The target is a NIPSNAP domain-containing protein from Pseudomonadota.

Target sequence: MIVEERIYDLRPNGAREFAQHFEREGIAIQRPVLGRLIGYFYTDIGPLNQVVHLWGYEDLEDRARRRAILLAMPEWQEYVRKNIQPLLVRMQNKILLPMSFSPPLPPLWQPEDEHARR

Starting antibody Fv, numbered sequentially along each chain: VH: EVKLDETGGGLVQPGRPMKLSCVASGFTISEIGVNWVRQSPEKGLEWVAQILLGYGGGETYYSDSVKGRFTISRDDSKSSVYLQMNNLRVEDMGIYYCTGFLDGKFYWGQGTSVTVSS VL: DVVMTQTPLSLPVSLGDQASISCRSSQSLDPIIAIILLRWYLQKPGQSPKVLIYKASNRLSGVPDRFSGSGSGTDFTLKISRVEAEDLGVYFCSQQLAFTETFGGGTKLEIK

Folding the sequences together gives this model.
């Protein structure tokens, strides 16, 4: 298991707008594809106007495969153009390894209505 | 009002080049990902190439059948996407469509015909 | 590449009939992610293809509710509950698990 930390520096007051768009639209596109959202945060103290989000993957191949699917989706391309790109100043990421005492990563996300798909 | 238009098709001999253009009306083409898809009686619909809307610029992707021969590009000053087709083969013959996704809708142009014949 | 196989190749109907079109993929479209990236298109004569359904079952805005998509894994179906004259043409399915979209060979819906 690996963890990717993604750090977005946003325009002043961009974190609230980013969060509103993501809650309304972005999470429904991104989470079913990437699978393991660990957390989505913004800064209160320190470097202001920053969003930090963490994703779990089995390995780098799993990450590459899931991200290729996401980046190819027209809905995601449009979401990024409308709701991320205008706010985004800079992106950074890190690939992290969990230490043995870290809490377990969340399971792959499943729709609540899983029973209806059978 | 909102549409994509392809131009540049016609008759070409095997081994020769041809350049197709995709022009947007009613929106800005520079802000969307654009695909080329071709249609022939023998192969049906076949994805050819894509230029993405990337954070640092548009990444390009090609089907294996055209990789190394075709180049997709954009010129934002002309609101256009291009498909440069080099070393054309008979199997490249067909109707070429440019496609995009905007405001929850998929757009296809009317198509431009490419005939490869000696 | 993921091969998409459509049946039948031609589907003659009378207006008002129910129509059913099958699409089968050479590999499962939902083994990794919790959504199915499968689309259905209609191409009328002399026109470019238009998307009717995306994500296997979601109708685009303006598509009549007589169109419905279903399926999972490798087997997918488009149903038209009551065929109208404007529904005639060639139907295609496609998948896009990555940047490469692959299409079925098409099903021609035509009058008997």

All structures and outcomes here are computed predictions, untested by experiment.

Q: The first step combines heavy-chain Leu52Tyr and light-chain Phe99Thr. Leu52 grazes target Leu71 and Gln77, while Phe99 rests against target Ala68, Leu71 and Ala72. Is the variant predicted to bind more weakly or more strongly than the starting design, our initial reference?

A: Far more weakly, most likely. No reliable pose emerges. Threonine may be too small and polar for that greasy helical patch, though Tyr52 could also be responsible.

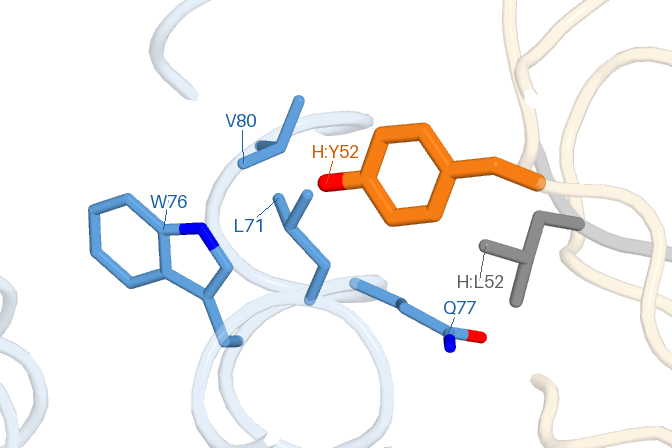
Heavy-chain Leu52Tyr near target Leu71 and Gln77, with the old side chain gray, the new one orange and target residues blue. Only one of the repeated predictions is pictured each time, with dashes for its possible hydrogen bonds; only those that persist from model to model count as bonds in the text.

Q: Are heavy-chain Leu53Asp and light-chain Ala34Tyr deleterious? Leu53 leans on target Arg81; Ala34 touches target Pro32 and Trp109, with a backbone hydrogen bond to Pro32.

A: No, they are predicted to be neutral, and the reference stays. Asp53 only brushes Arg81 and Gln77. Tyr34 leaves Pro32 for target Trp109, Gln110 and Pro111, perhaps offsetting light-chain Ile35's lost contacts with target Val33 and Met73.

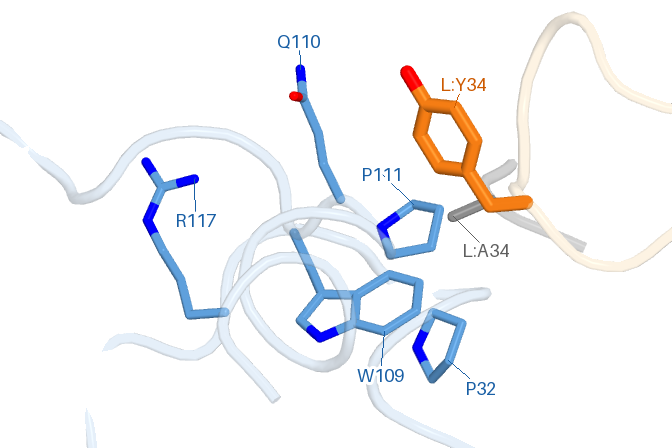
Light-chain Ala34Tyr with target Pro32, Trp109 and Pro111.

Q: Heavy-chain Leu102 skims target Glu78 and Arg81, and light-chain Leu37 sits against target Met73. What happens to predicted binding with Leu102Phe and Leu37Arg?

A: It likely goes down, and the model cannot place the antibody reliably. A charge beside nonpolar Met73 may be costly, or the new ring may crowd its loop.

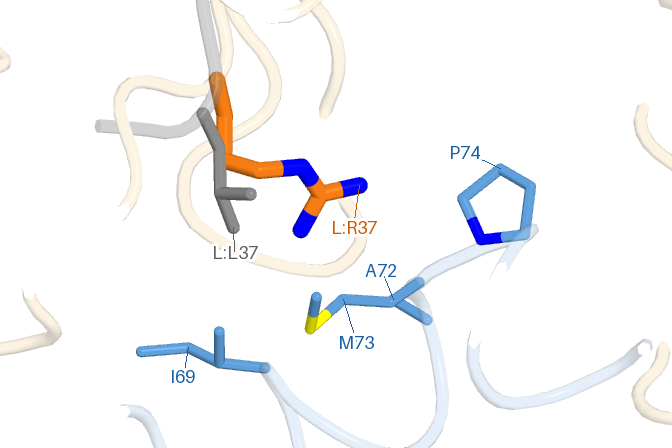
Light-chain Leu37Arg near target Ile69 and Met73.

Q: Light-chain Ile33 contacts target Val33 and Ile69. Is it true that Ile33Tyr, with light-chain Leu37Pro at the Met73 contact, would impair recognition?

A: No; predicted recognition stays steady, and the reference is kept. Tyr33 meets target Pro111 and Pro37 loses contact. Several other contacts disappear, but a new salt bridge from heavy-chain Asp103 to target Arg81 may compensate.

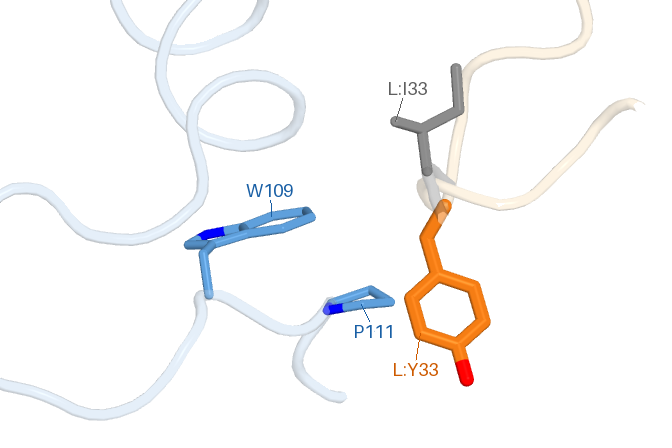
Light-chain Ile33Tyr near target Trp109 and Pro111, with the old binder laid onto the new pose.

Q: Heavy-chain Glu31 lies against target Arg81 and shares a backbone hydrogen bond with it; light-chain Leu60 has no lasting target contact. Is the variant with Glu31Asp and Leu60Glu expected to bind more weakly or more strongly?

A: More strongly, most likely, and this becomes the reference. Asp31 keeps both interactions and adds a salt bridge to Arg81, while Glu60 stays clear of the target. The shorter acid may position its charge better, although neither replacement is tested alone.

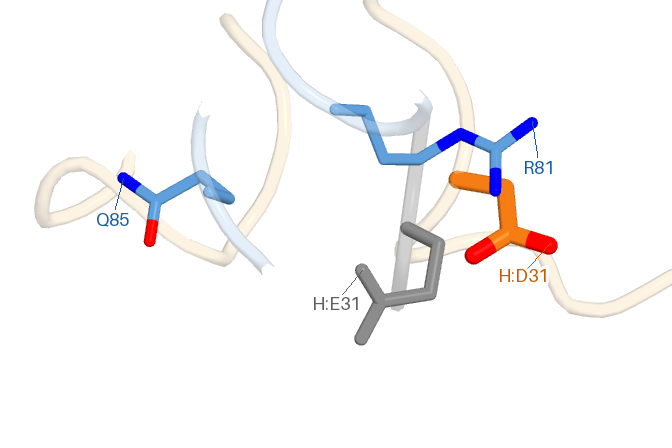
Heavy-chain Glu31Asp with target Arg81 and Gln85.

Q: Are heavy-chain Phe101Asp and light-chain Leu97Phe deleterious? Phe101 covers target Pro74, Glu75 and Glu78, whereas Leu97 just reaches target Ile69.

A: Yes, severely so in the prediction, which finds no convincing pose. Aspartate removes a broad ring and brings negative charge toward two glutamates, a plausible cause, though Phe97 may contribute.

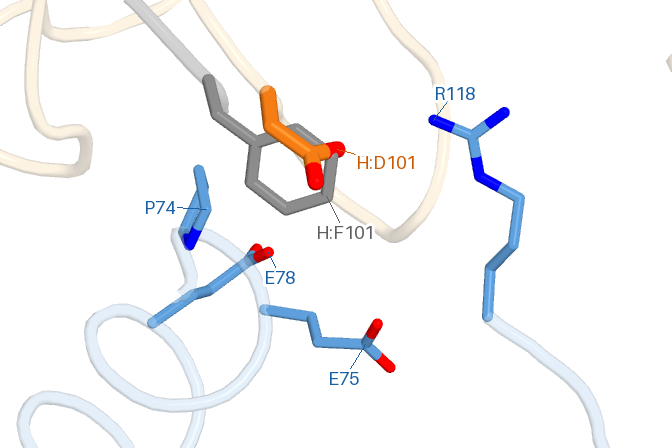
Heavy-chain Phe101Asp near target Pro74, Glu75 and Glu78.

Q: Heavy-chain Tyr55 touches target Val80 and Gln85, and light-chain Ala98 grazes target Ala68, Ile69 and Ala72. What happens to modelled binding with Tyr55Met and Ala98Phe?

A: It likely stays put, as does the reference. Met55 keeps the same partners, suggesting that a long nonpolar side chain can serve here. Phe98 settles against target Arg65, Ala68 and Ile69 without a net gain.

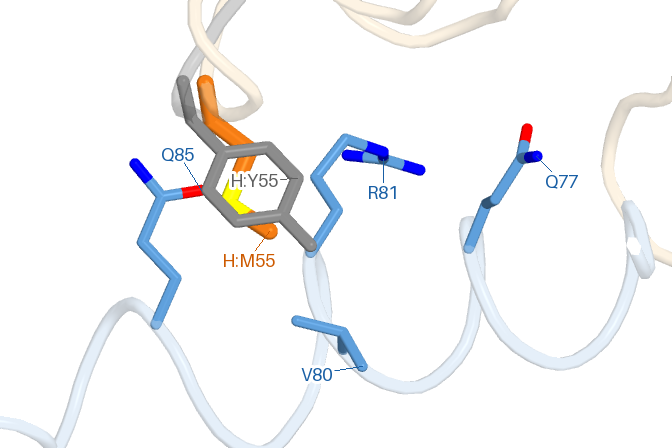
Heavy-chain Tyr55Met with target Val80 and Gln85.

Q: Heavy-chain Asp31 holds target Arg81 through a salt bridge, packing and a backbone hydrogen bond; heavy-chain Gly33 skims target Gln77. Would Asp31Tyr with Gly33Ala impair recognition?

A: No; predicted recognition improves, and both enter the reference. Tyr31 keeps all but the salt bridge, Ala33 still skims Gln77, and heavy-chain Tyr55 now also meets Arg81. Aromatic rings suit arginine's flat, charged end, and alanine may steady the loop; either could help.

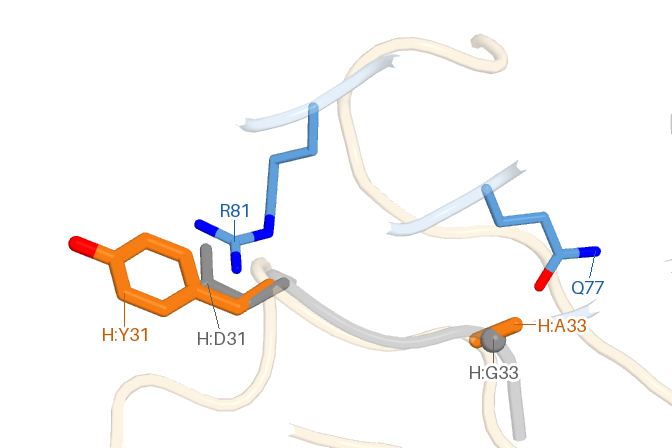
Heavy-chain Asp31Tyr and Gly33Ala with target Gln77 and Arg81.

Q: Heavy-chain Tyr31 adjoins target Arg81, and light-chain Arg39 brushes target Pro74. With Tyr31Phe and Arg39Leu, is the antibody predicted to bind more weakly or more strongly?

A: Much more weakly, most likely. Phe31 still touches Arg81, but the hydrogen bond goes, as does heavy-chain Tyr55's contact with that arginine. Leu39 leaves the target, and light-chain Ile35 loses target Val33 and Met73. Either replacement may have shifted the fit.

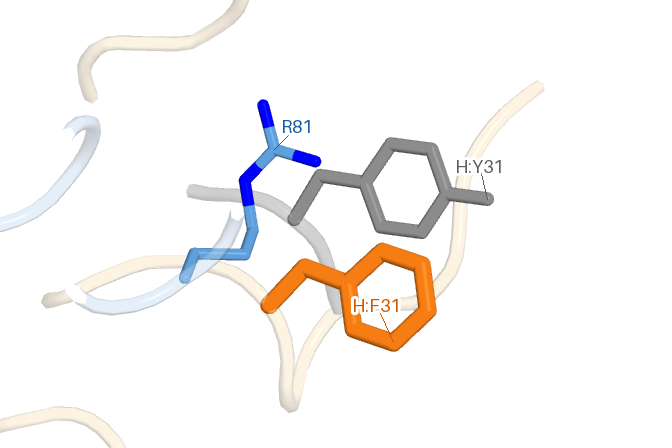
Heavy-chain Tyr31Phe with target Arg81.

Q: Are heavy-chain Asp103Pro and light-chain Ile32Leu deleterious? Asp103 forms a salt bridge with target Lys82 and a backbone hydrogen bond with Glu78, despite their like charges. Ile32 touches target Arg65 and has a backbone hydrogen bond to Arg66.

A: Yes, the predicted damage is large, and the pose becomes uncertain. Proline cannot pair with lysine and restricts the backbone, making it the likelier suspect.

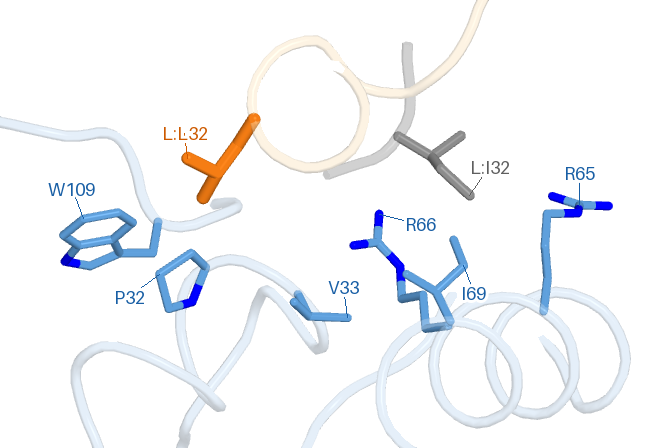
Light-chain Ile32Leu near target Arg65 and Arg66, with the variant laid onto the earlier design's pose.

Q: Heavy-chain Phe101 and Asp103 together span target Pro74, Glu75, Glu78 and Lys82. What happens to computed binding with Phe101Leu and Asp103Leu?

A: It likely falls sharply, with no dependable pose. Losing both the ring and the charge probably leaves this loop poorly anchored.

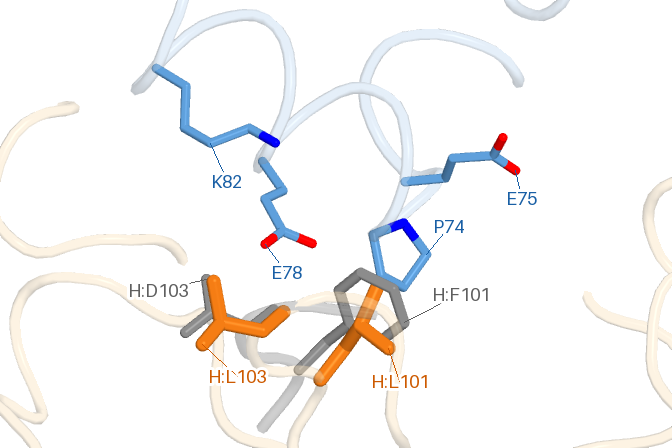
Heavy-chain Phe101Leu and Asp103Leu near target Pro74, Glu75, Glu78 and Lys82.

Q: Heavy-chain Leu102 lightly touches target Glu78 and Arg81; light-chain Leu37 meets target Met73. Is it true that Leu102Met with Leu37Val would impair recognition?

A: True; predicted recognition suffers greatly. Met102 keeps its faint contacts, and Val37 only grazes target Ile69. Light-chain Ile36 takes over Met73, while light-chain Ile32 and Ala34 lose their hydrogen bonds to the target. That loop may have slipped, but size at 37 alone cannot explain it, since proline was tolerated earlier.

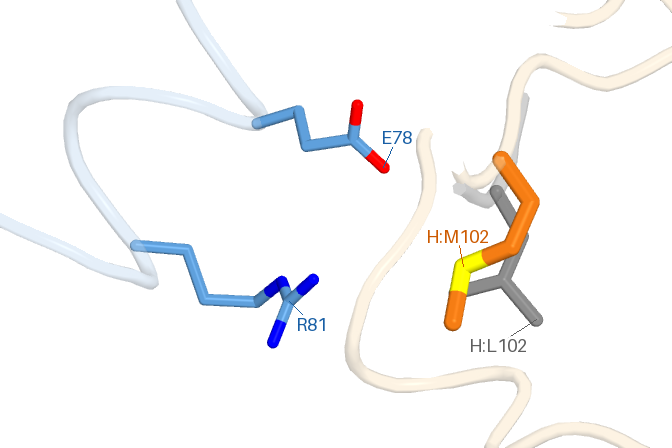
Heavy-chain Leu102Met with target Glu78 and Arg81.

Q: Heavy-chain Phe101 lies over target Pro74, Glu75 and Glu78, and light-chain Leu97 brushes target Ile69. Is the variant with Phe101Tyr and Leu97Gly expected to bind more weakly or more strongly?

A: More strongly, most likely, so both join the reference. Tyr101 retains Pro74 and Glu75, and Gly97 skims target Ala72. Light-chain Asp30 gains a salt bridge to target Arg66, while light-chain Ile32 trades Arg65 and Arg66 for target Pro32 and Trp109. Heavy-chain Gly104 loses its hydrogen bond to Glu78. Tyrosine preserves the ring, and glycine may give the light chain room to resettle.

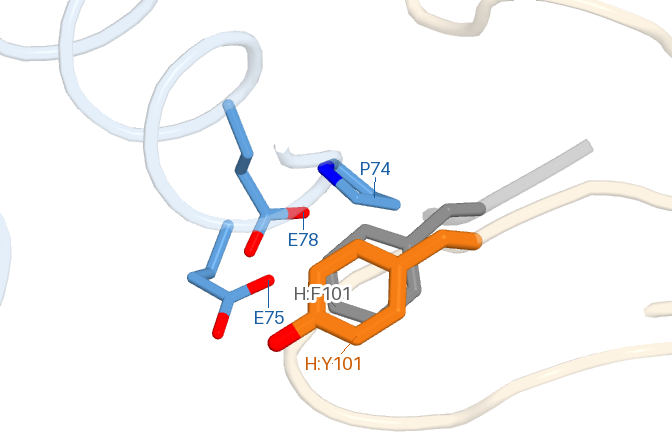
Heavy-chain Phe101Tyr with target Pro74, Glu75 and Glu78.

Q: Are heavy-chain Tyr31Ile and Gly104Pro deleterious? Tyr31 has its packing and backbone hydrogen bond with target Arg81, and Gly104 grazes target Glu78.

A: Yes, strongly, according to the model. Like phenylalanine before it, Ile31 touches Arg81 without the hydrogen bond. Pro104 loses contact and may strain its loop.

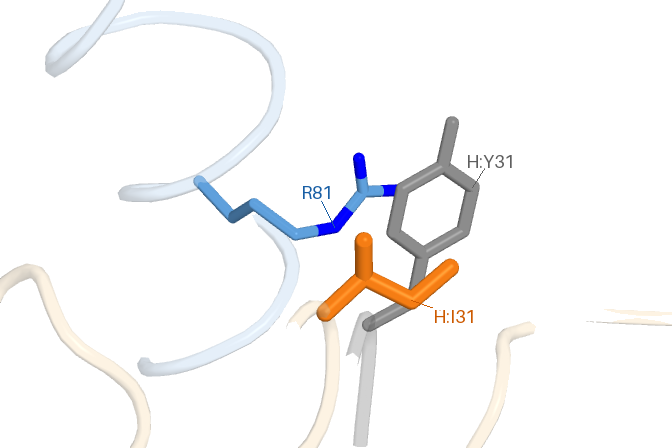
Heavy-chain Tyr31Ile with target Arg81.

Q: Heavy-chain Leu53 now rests against target Gln77, and heavy-chain Gly104 is near target Glu78. What happens to predicted binding with Leu53Trp and Gly104Tyr?

A: It likely drops steeply. Trp53 keeps Gln77, and Tyr104 touches and hydrogen-bonds to target Glu25. These contacts do not explain the loss; the loop may need glycine's flexibility at 104.

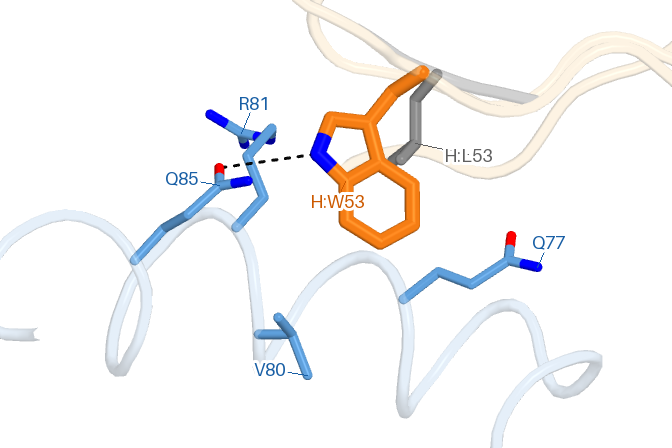
Heavy-chain Leu53Trp with target Gln77 and Arg81.

Q: Heavy-chain Asp103 engages target Glu78 and Lys82; light-chain Phe99 contacts target Leu71 and Ala72. Would Asp103Ile with Phe99Tyr impair recognition?

A: Yes; predicted recognition is badly impaired, leaving no trustworthy pose. Isoleucine again removes Lys82's charge partner, and tyrosine's hydroxyl may sit poorly on the nonpolar patch.

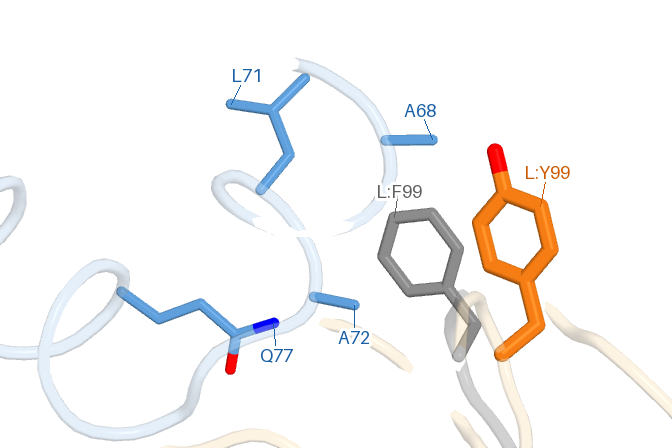
Light-chain Phe99Tyr near target Leu71 and Ala72, with the variant laid onto the earlier design's pose.

Q: Heavy-chain Tyr55 touches target Arg81 and Gln85, and heavy-chain Tyr101 touches target Pro74 and Glu75. With Tyr55Glu and Tyr101Leu, is the antibody predicted to bind more weakly or more strongly?

A: Far more weakly, most likely. Glu55 loses contact despite the nearby arginine. Leu101 keeps its partners, but light-chain Lys55's salt bridge to Glu75 breaks. Both sites may need more packing surface than these replacements offer.

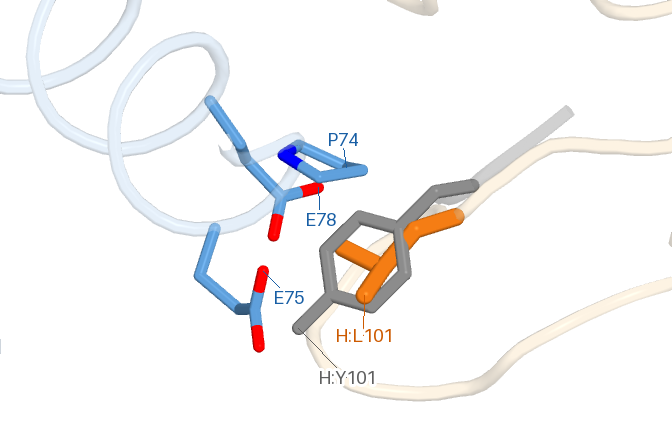
Heavy-chain Tyr101Leu with target Pro74, Glu75 and Glu78.

The best design carries heavy-chain Glu31Tyr, Gly33Ala and Phe101Tyr with light-chain Leu60Glu and Leu97Gly. It is predicted to bind far better than the start, with a confidently modelled interface.

Final sequence: VH: EVKLDETGGGLVQPGRPMKLSCVASGFTISYIAVNWVRQSPEKGLEWVAQILLGYGGGETYYSDSVKGRFTISRDDSKSSVYLQMNNLRVEDMGIYYCTGYLDGKFYWGQGTSVTVSS VL: DVVMTQTPLSLPVSLGDQASISCRSSQSLDPIIAIILLRWYLQKPGQSPKVLIYKASNRESGVPDRFSGSGSGTDFTLKISRVEAEDLGVYFCSQQGAFTETFGGGTKLEIK

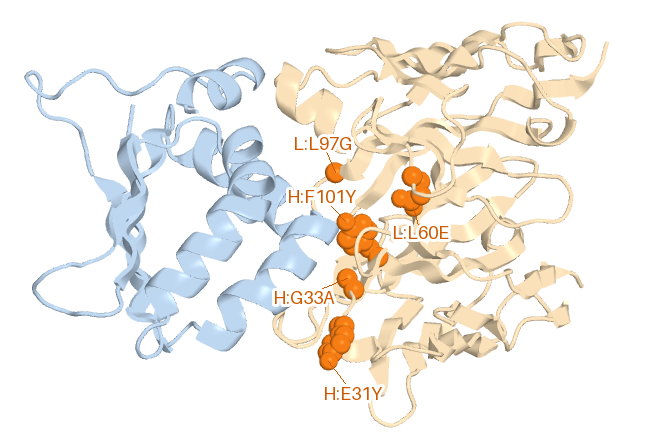
The final complex, with the target pale blue, the binder pale orange and side chains that differ from the start as orange spheres.

On the heavy chain, the predictions favor tyrosine at 31 against target Arg81, tyrosine or methionine at 55 near Gln85, an aromatic ring at 101 over Pro74 and Glu75, and aspartate at 103 facing Lys82. On the light chain, they favor nonpolar residues at 32, 33, 36 and 37 around target Pro32, Ile69, Met73 and Trp109, and phenylalanine at 99 against Leu71 and Ala72. Light-chain Asp30 and Lys55 supply charge partners for target Arg66 and Glu75.

Because every step pairs two replacements, the warnings are inferences. The predictions argue against replacing heavy-chain Asp103 or Gly104, removing the ring at heavy-chain 101, putting phenylalanine or isoleucine at heavy-chain 31, or making light-chain 99 more polar.